# Reshaping a nanobody against an ImmA/IrrE family metallo-endopeptidase

Our target was an ImmA/IrrE family metallo-endopeptidase from Corynebacterium argentoratense, possibly a single domain of it. The site was largely helical, with hydrophobic side chains lying among charged ones.

The target sequence: MVPRMKRVGVMTTISSPELEAAAQDLGVRIISHTGGRRGYYDEKTRTISLRTDLEGRYYRCTLAHELGHAIFGHDRCNDAHYERKADEWAAGILISASAYQFEETVHGPNRSIIAYNLDVTEHMLSVWLDIVQRKGLLPVV

The starting nanobody, numbered sequentially like the target: QVQLVESGGGLVQAEGSLRLSCLVSGDIFSTATLGWYRQAPGKQREFVARINSDGNTRYADSVRGRFTISKDNSKKTLYLQMGSLQPEDTAVYYCRLIEMLGYWGQGTQVTVSS

Folding the sequences together gives this model.
Amino acid sequence: MVPRMKRVGVMTTISSPELEAAAQDLGVRIISHTGGRRGYYDEKTRTISLRTDLEGRYYRCTLAHELGHAIFGHDRCNDAHYERKADEWAAGILISASAYQFEETVHGPNRSIIAYNLDVTEHMLSVWLDIVQRKGLLPVV
Amino acid sequence: QVQLVESGGGLVQAEGSLRLSCLVSGDIFSTATLGWYRQAPGKQREFVARINSDGNTRYADSVRGRFTISKDNSKKTLYLQMGSLQPEDTAVYYCRLIEMLGYWGQGTQVTVSS
Repeated sequence: MVPRMKRVGVMTTISSPELEAAAQDLGVRIISHTGGRRGYYDEKTRTISLRTDLEGRYYRCTLAHELGHAIFGHDRCNDAHYERKADEWAAGILISASAYQFEETVHGPNRSIIAYNLDVTEHMLSVWLDIVQRKGLLPVV
Repeated sequence: QVQLVESGGGLVQAEGSLRLSCLVSGDIFSTATLGWYRQAPGKQREFVARINSDGNTRYADSVRGRFTISKDNSKKTLYLQMGSLQPEDTAVYYCRLIEMLGYWGQGTQVTVSS
């Protein structure tokens, strides 16, 4: 379970500036790079690097994913368990159950529209949906 | 709801030892990633040590070999055994449920005199 501040009258999800502030609170540096992977995390230097061309939901989701690596102290690249854990943590802080339920009610189970409206990538929404189904965190009716 | 209560801080002389404790309320103790962070005056908070649900530990380079993190699931208590303390270890030490962004305990002050 990942705590998030919930504001009255507004469905609140963690913003990119809030993710950056959380990295600072944890002593994690954020730098950038050109080309290659969207992002990576280096545990030895406690540094997140994000590709310079990321904007909008791609920046937000990539930053959350790399912050997940930092939180769990992941020290190897290309580890599938580490990648899954970082994705699952990121999905939990980026997507609220109430926001998803609202979007599904209004638009039906159209993942592209829902992901767009939740300001996340379709991959991240898929991760979140897998968690919810596996753990029963939402009524799936 | 999770509550974290740190204790065991105090004043200690260089090369001394101290053990910090953190009582964690809630059902998630045994499955969570728990850790210690510290903040020296005028500095950003820094990672000290963590222990995950499998018992795997990781330490900051500055404390490796001197500090030992451990936990007791039956007492829902996280520990940090600190040895060979130096003045640069002076800080407020925070117990953390690491996955909970923005959630910090009150901390416990450790002061190491030369």

At the outset, the binder's CDR3 met target A22, I71 and W89, its CDR2 reached E43 and D75, and its framework rested on D25, L26 and R46. Nothing here was made or tested; all structures and binding effects were computed. Each mutant was compared with the parent sequence, meaning the best design up to that point.

## 1. S53D and R58N

We began in the binder's CDR2, where S53 had no steady contact and R58 formed salt bridges with target E43 and D75. Predicted affinity rose, and both mutations were kept.

The pose shifted: D53 paired with target K85, N58 hydrogen-bonded to E43, and binder R50 settled against target G73. The new charge pair may have helped, but neither mutation was tried alone.

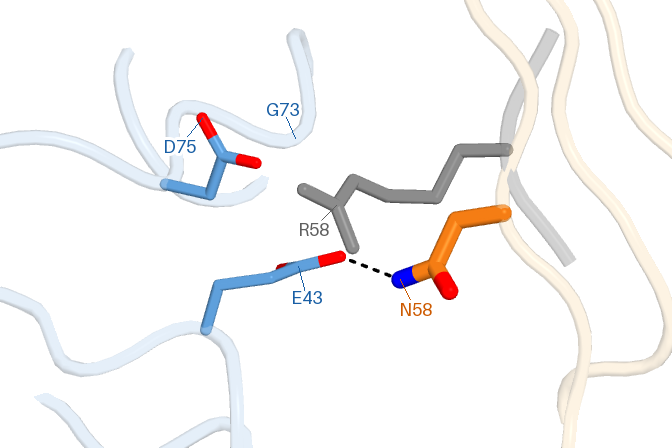
R58N near target E43, G73 and D75, with the old side chain gray, the new one orange and target residues blue. Here and below, any dashes link polar atoms that lie close in one sampled model; a bond that most other predictions lack is treated as absent in the text.

## 2. E99Q and G102R

In CDR3, binder E99 lay against target F72 and W89, with a backbone hydrogen bond to W89, while G102 only grazed D25. These mutations rendered the binder far less sticky in the prediction, and we kept the parent sequence.

No reliable pose emerged. Arginine might have crowded the loop, but this pair could not separate the two effects.

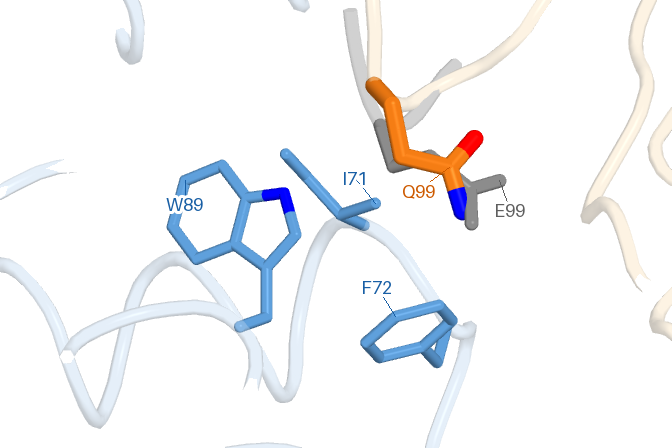
E99Q laid onto the parent's pose, beside target I71, F72 and W89.

## 3. L101H

Binder L101, also in CDR3, nestled against target A22, I71 and W89. With histidine in place, predicted binding was much weaker, and the mutation was dropped.

The complex could not be modelled with confidence. A polar ring probably suited this greasy patch poorly.

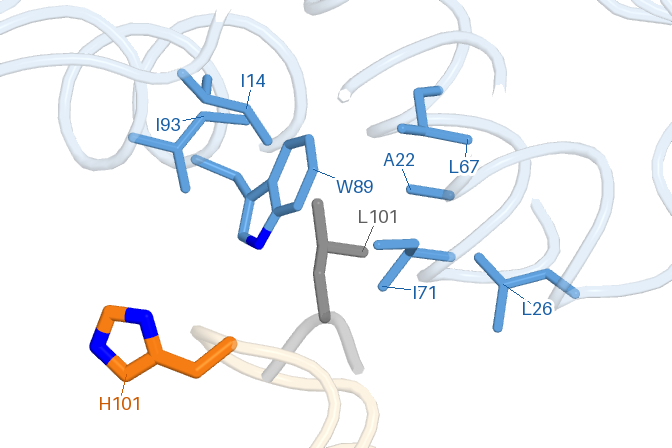
L101H laid onto the parent's pose, near target A22, I71 and W89.

## 4. I98L

Binder I98 leaned on target I71 from CDR3. The mutant's predicted engagement intensified, so it became the parent sequence.

Leucine still touched I71, and binder R96 gained a salt bridge and a backbone hydrogen bond with target D25. Moving the side chain's branch point may have let the loop settle into that pairing.

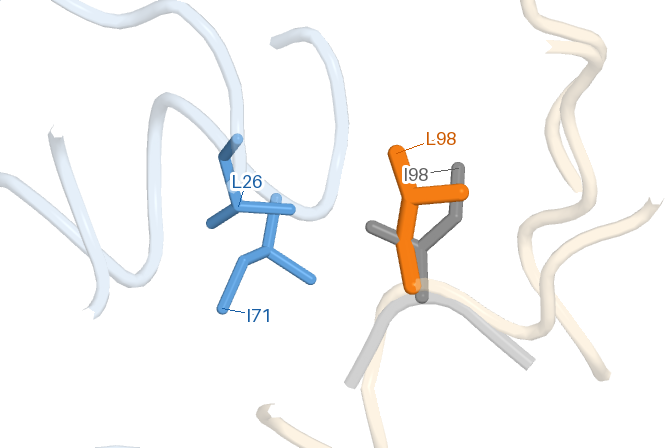
I98L beside target L26 and I71.

## 5. L101V

We returned to binder L101, which now rested on target A22 and W89. The model said valine weakened the interface, so leucine stayed.

Valine reached both partners, but the pose moved and binder R96 lost both bonds to target D25. The shorter side chain perhaps held its contacts at its neighbour's expense.

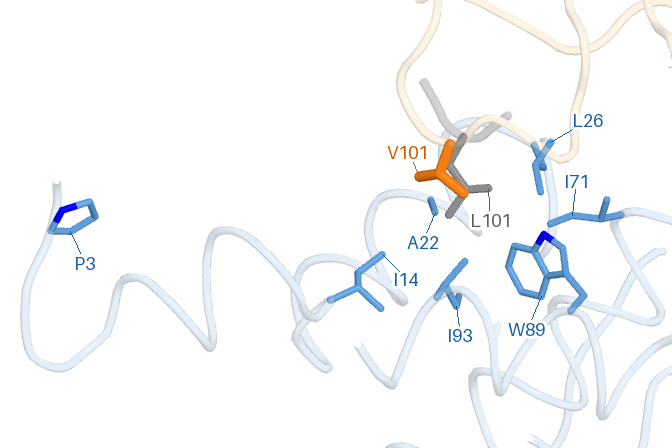
L101V among target A22, L26, I71 and W89.

## 6. R50I and N58G

In CDR2, binder R50 formed a salt bridge with target E43 and touched G73, while N58 hydrogen-bonded to E43. Modelled with the target, this mutant seemed a far weaker binder and was discarded.

It had no dependable pose. Removing both polar partners of E43 was a plausible cause, though their shares were unknown.

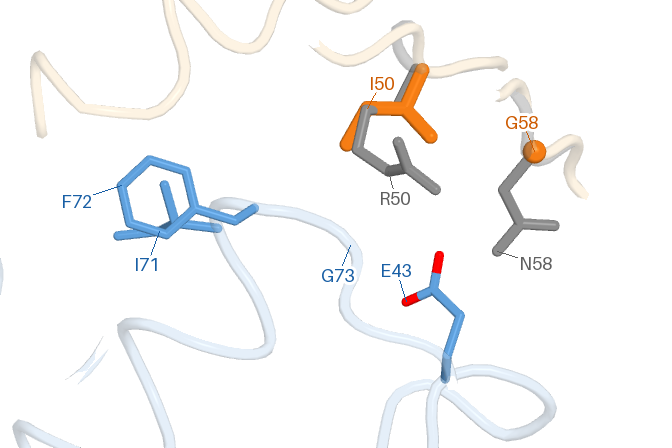
R50I and N58G laid onto the parent's pose, near target E43 and G73.

## 7. R96E

Binder R96, at the base of CDR3, held target D25 by a salt bridge and a backbone hydrogen bond, and touched L26. Predicted affinity fell sharply, and arginine was retained.

No convincing complex formed in the model. Reversing the charge presumably turned attraction to D25 into repulsion.

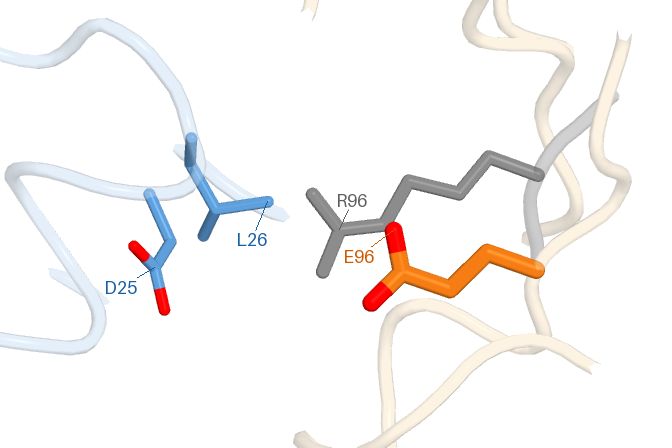
R96E with target D25 and L26.

## 8. L101Q

Here glutamine replaced the binder leucine lying on target A22 and W89. It made the binder much less sticky in the prediction and was set aside.

The pose was uncertain. As with histidine, a polar group probably could not replace the hydrophobic contact.

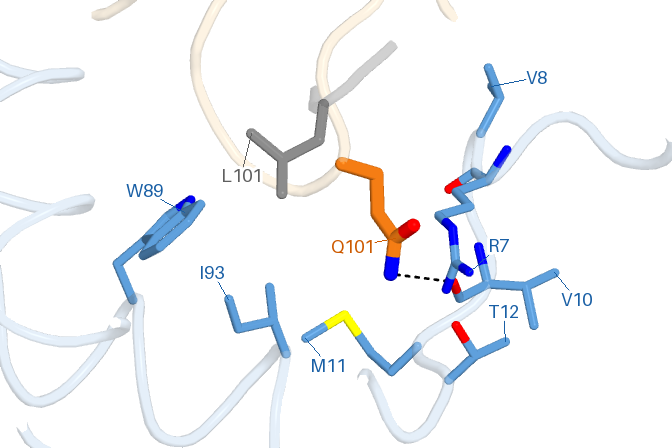
L101Q with target residues including V10, M11, W89 and I93.

## 9. R50N and E99L

Binder R50 paired with target E43 and touched G73; binder E99 lay on F72 and W89, with its backbone bond to W89. With these mutations, computed binding was far weaker, and the parent sequence stood.

No trustworthy pose was found. Both mutants lacking R50 had fared badly, suggesting that its salt bridge mattered, but each carried a second change.

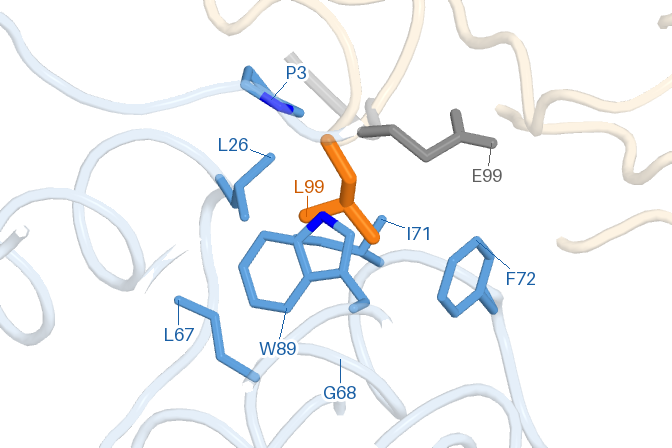
E99L laid onto the parent's pose, near target I71, F72 and W89.

## 10. D54E and E99Q

Binder D54, in CDR2, had no lasting contact, while E99 still sat against target F72 and W89. Predicted engagement grew stronger, and both mutations went forward.

The longer E54 hydrogen-bonded to target Y82. Q99 touched I71 and F72 and kept the backbone bond to W89. Glutamine was thus tolerable here, which cast suspicion on G102R in mutant 2, although neither new residue could claim the gain alone.

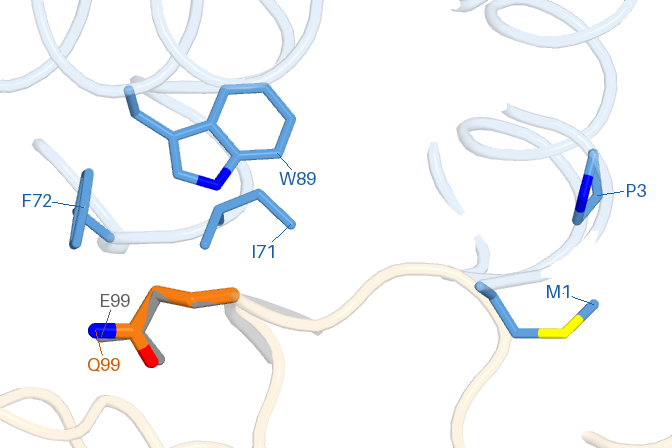
E99Q beside target I71, F72 and W89.

## 11. T33S

In CDR1, binder T33 rested on target F72. The model said serine strengthened the interface, and this mutant became the parent sequence.

S33 touched I71 and F72 and hydrogen-bonded to the I71 backbone. Binder N52 gained contact with F72, while Q99 let go of I71. Losing a methyl group likely allowed the hydroxyl a closer approach.

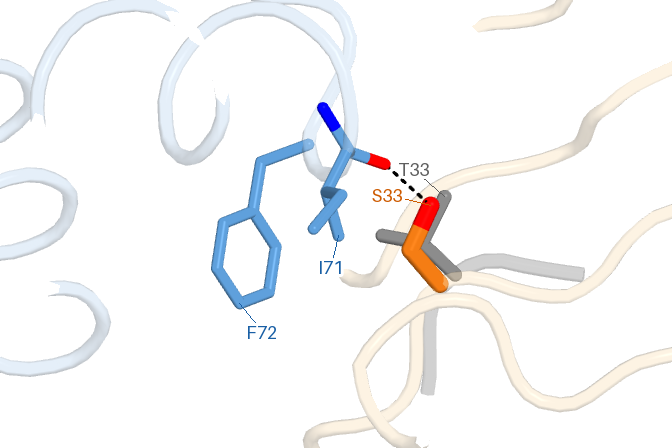
T33S beside target I71 and F72.

## 12. G102P

Binder G102, in CDR3, only brushed target V2, R4 and D25. The proline mutant appeared a weaker binder in the model, so glycine remained.

Proline made no steady contact, although binder R96 gained one with target L26. The contacts did not explain the decline; the loop may have needed glycine's small size or flexibility.

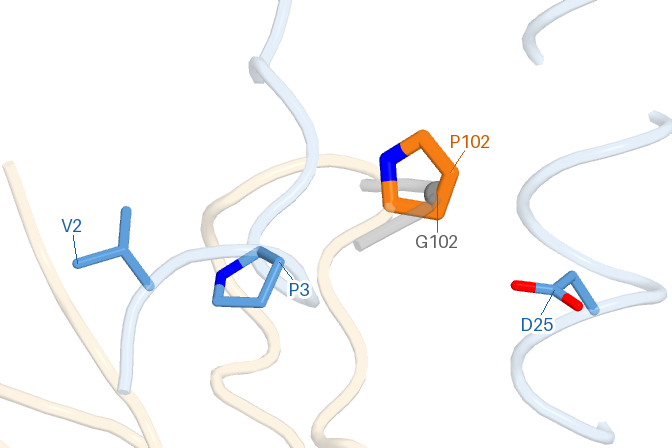
G102P near target V2, P3 and D25.

## 13. N52H and L101F

Binder N52, in CDR2, lay on target F72 and hydrogen-bonded to its backbone, while L101 sat on A22 and W89. Predicted affinity dropped steeply, and neither mutation was kept.

The mutant could not be placed reliably. Either ring might have been too bulky for a close-fitting position.

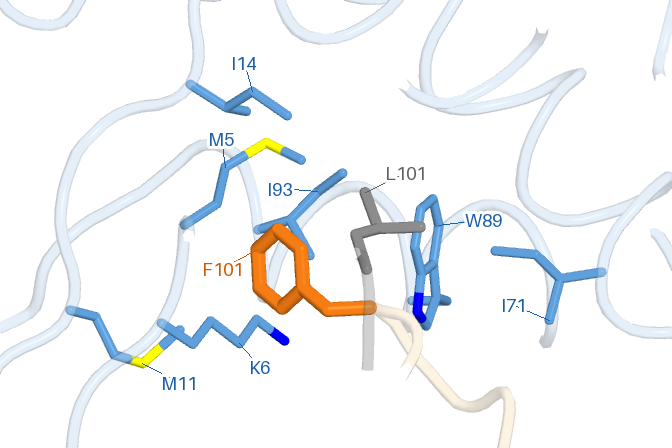
L101F laid onto the parent's pose, near target I14, I71, W89 and I93.

## 14. N58D

Binder N58 hydrogen-bonded to both the side chain and the backbone of target E43. Aspartate left the binder far less sticky in the prediction, so asparagine stayed.

D58 found a salt bridge with target R46, but it also sat close to the negative E43. That repulsion, together with the loss of the amide's hydrogen-bond donor, probably outweighed the new pair.

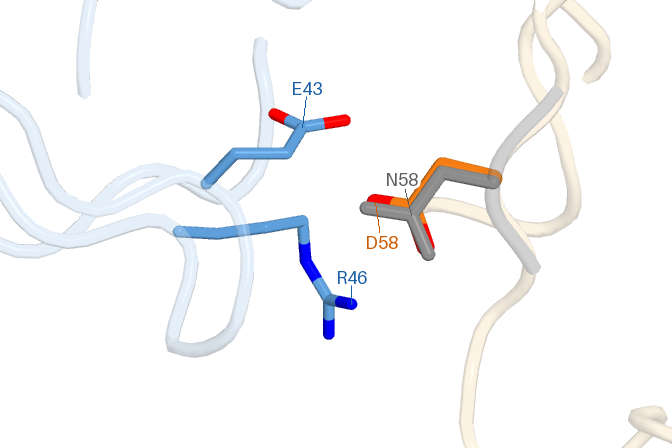
N58D with target E43 and R46.

## 15. T31Q and L101F

Binder T31, in CDR1, scarcely reached target F72, and L101 rested on A22 and W89. With these mutations, predicted binding was weaker, and the parent sequence was retained.

Q31 stayed peripheral, while F101 spread across target I14, A22, L67, I71 and W89. However, binder Q99 lost its backbone bond to W89, and E54 no longer lay against Y82. The larger ring may have unsettled the fit, though it was never tried alone. The steeper fall in mutant 13 suggested a cost from N52H too.

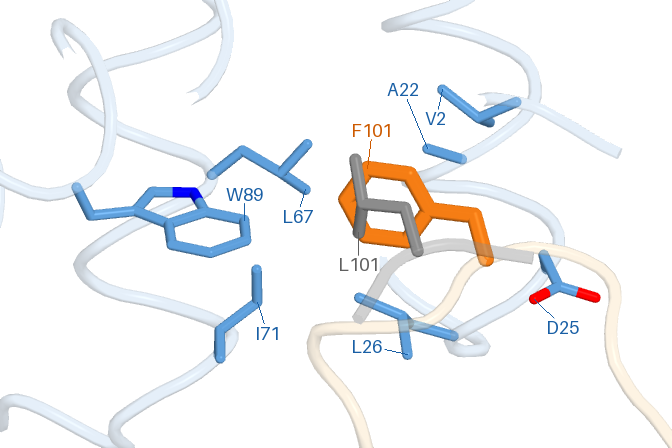
L101F among target A22, L67, I71 and W89.

## What the predictions favored

The best design was mutant 11, carrying T33S, S53D, D54E, R58N, I98L and E99Q. It had a confidently modelled interface and was predicted to bind far better than the start.

Its sequence: QVQLVESGGGLVQAEGSLRLSCLVSGDIFSTASLGWYRQAPGKQREFVARINDEGNTNYADSVRGRFTISKDNSKKTLYLQMGSLQPEDTAVYYCRLLQMLGYWGQGTQVTVSS

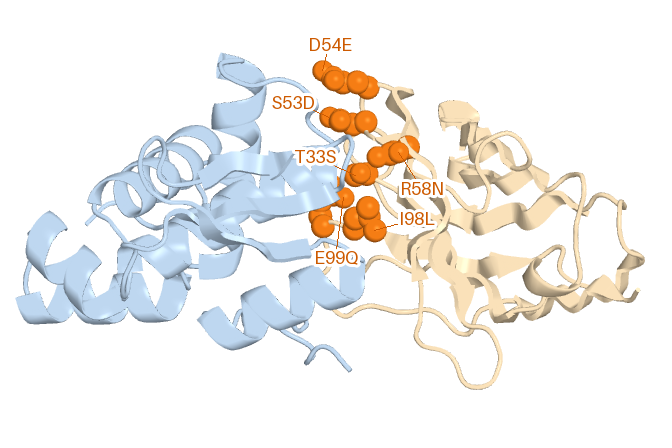
The whole final complex, with the target pale blue, the binder pale orange and side chains differing from the start as orange spheres.

At the hydrophobic core, the predictions favored binder leucines: L98 on target L26 and I71, and L101 on A22 and W89. Nearby, small polar S33 and N52 bonded to the backbone of target I71 and F72, while Q99 lay against F72 and W89. Framework Y37 and F47 supported these at target L26 and R46.

Around that core, they favored complementary partners: binder R96 for target D25, R50 and neutral N58 for E43, D53 for K85, and E54 for Y82. The evidence was most direct for positions 33, 58, 96, 98, 101 and 102, which were changed alone.

The predictions argued against acids at binder positions 58 and 96, proline in place of G102, and polar or shorter side chains at 101. Less certainly, they also discouraged giving up R50 or putting rings at 52 and 101.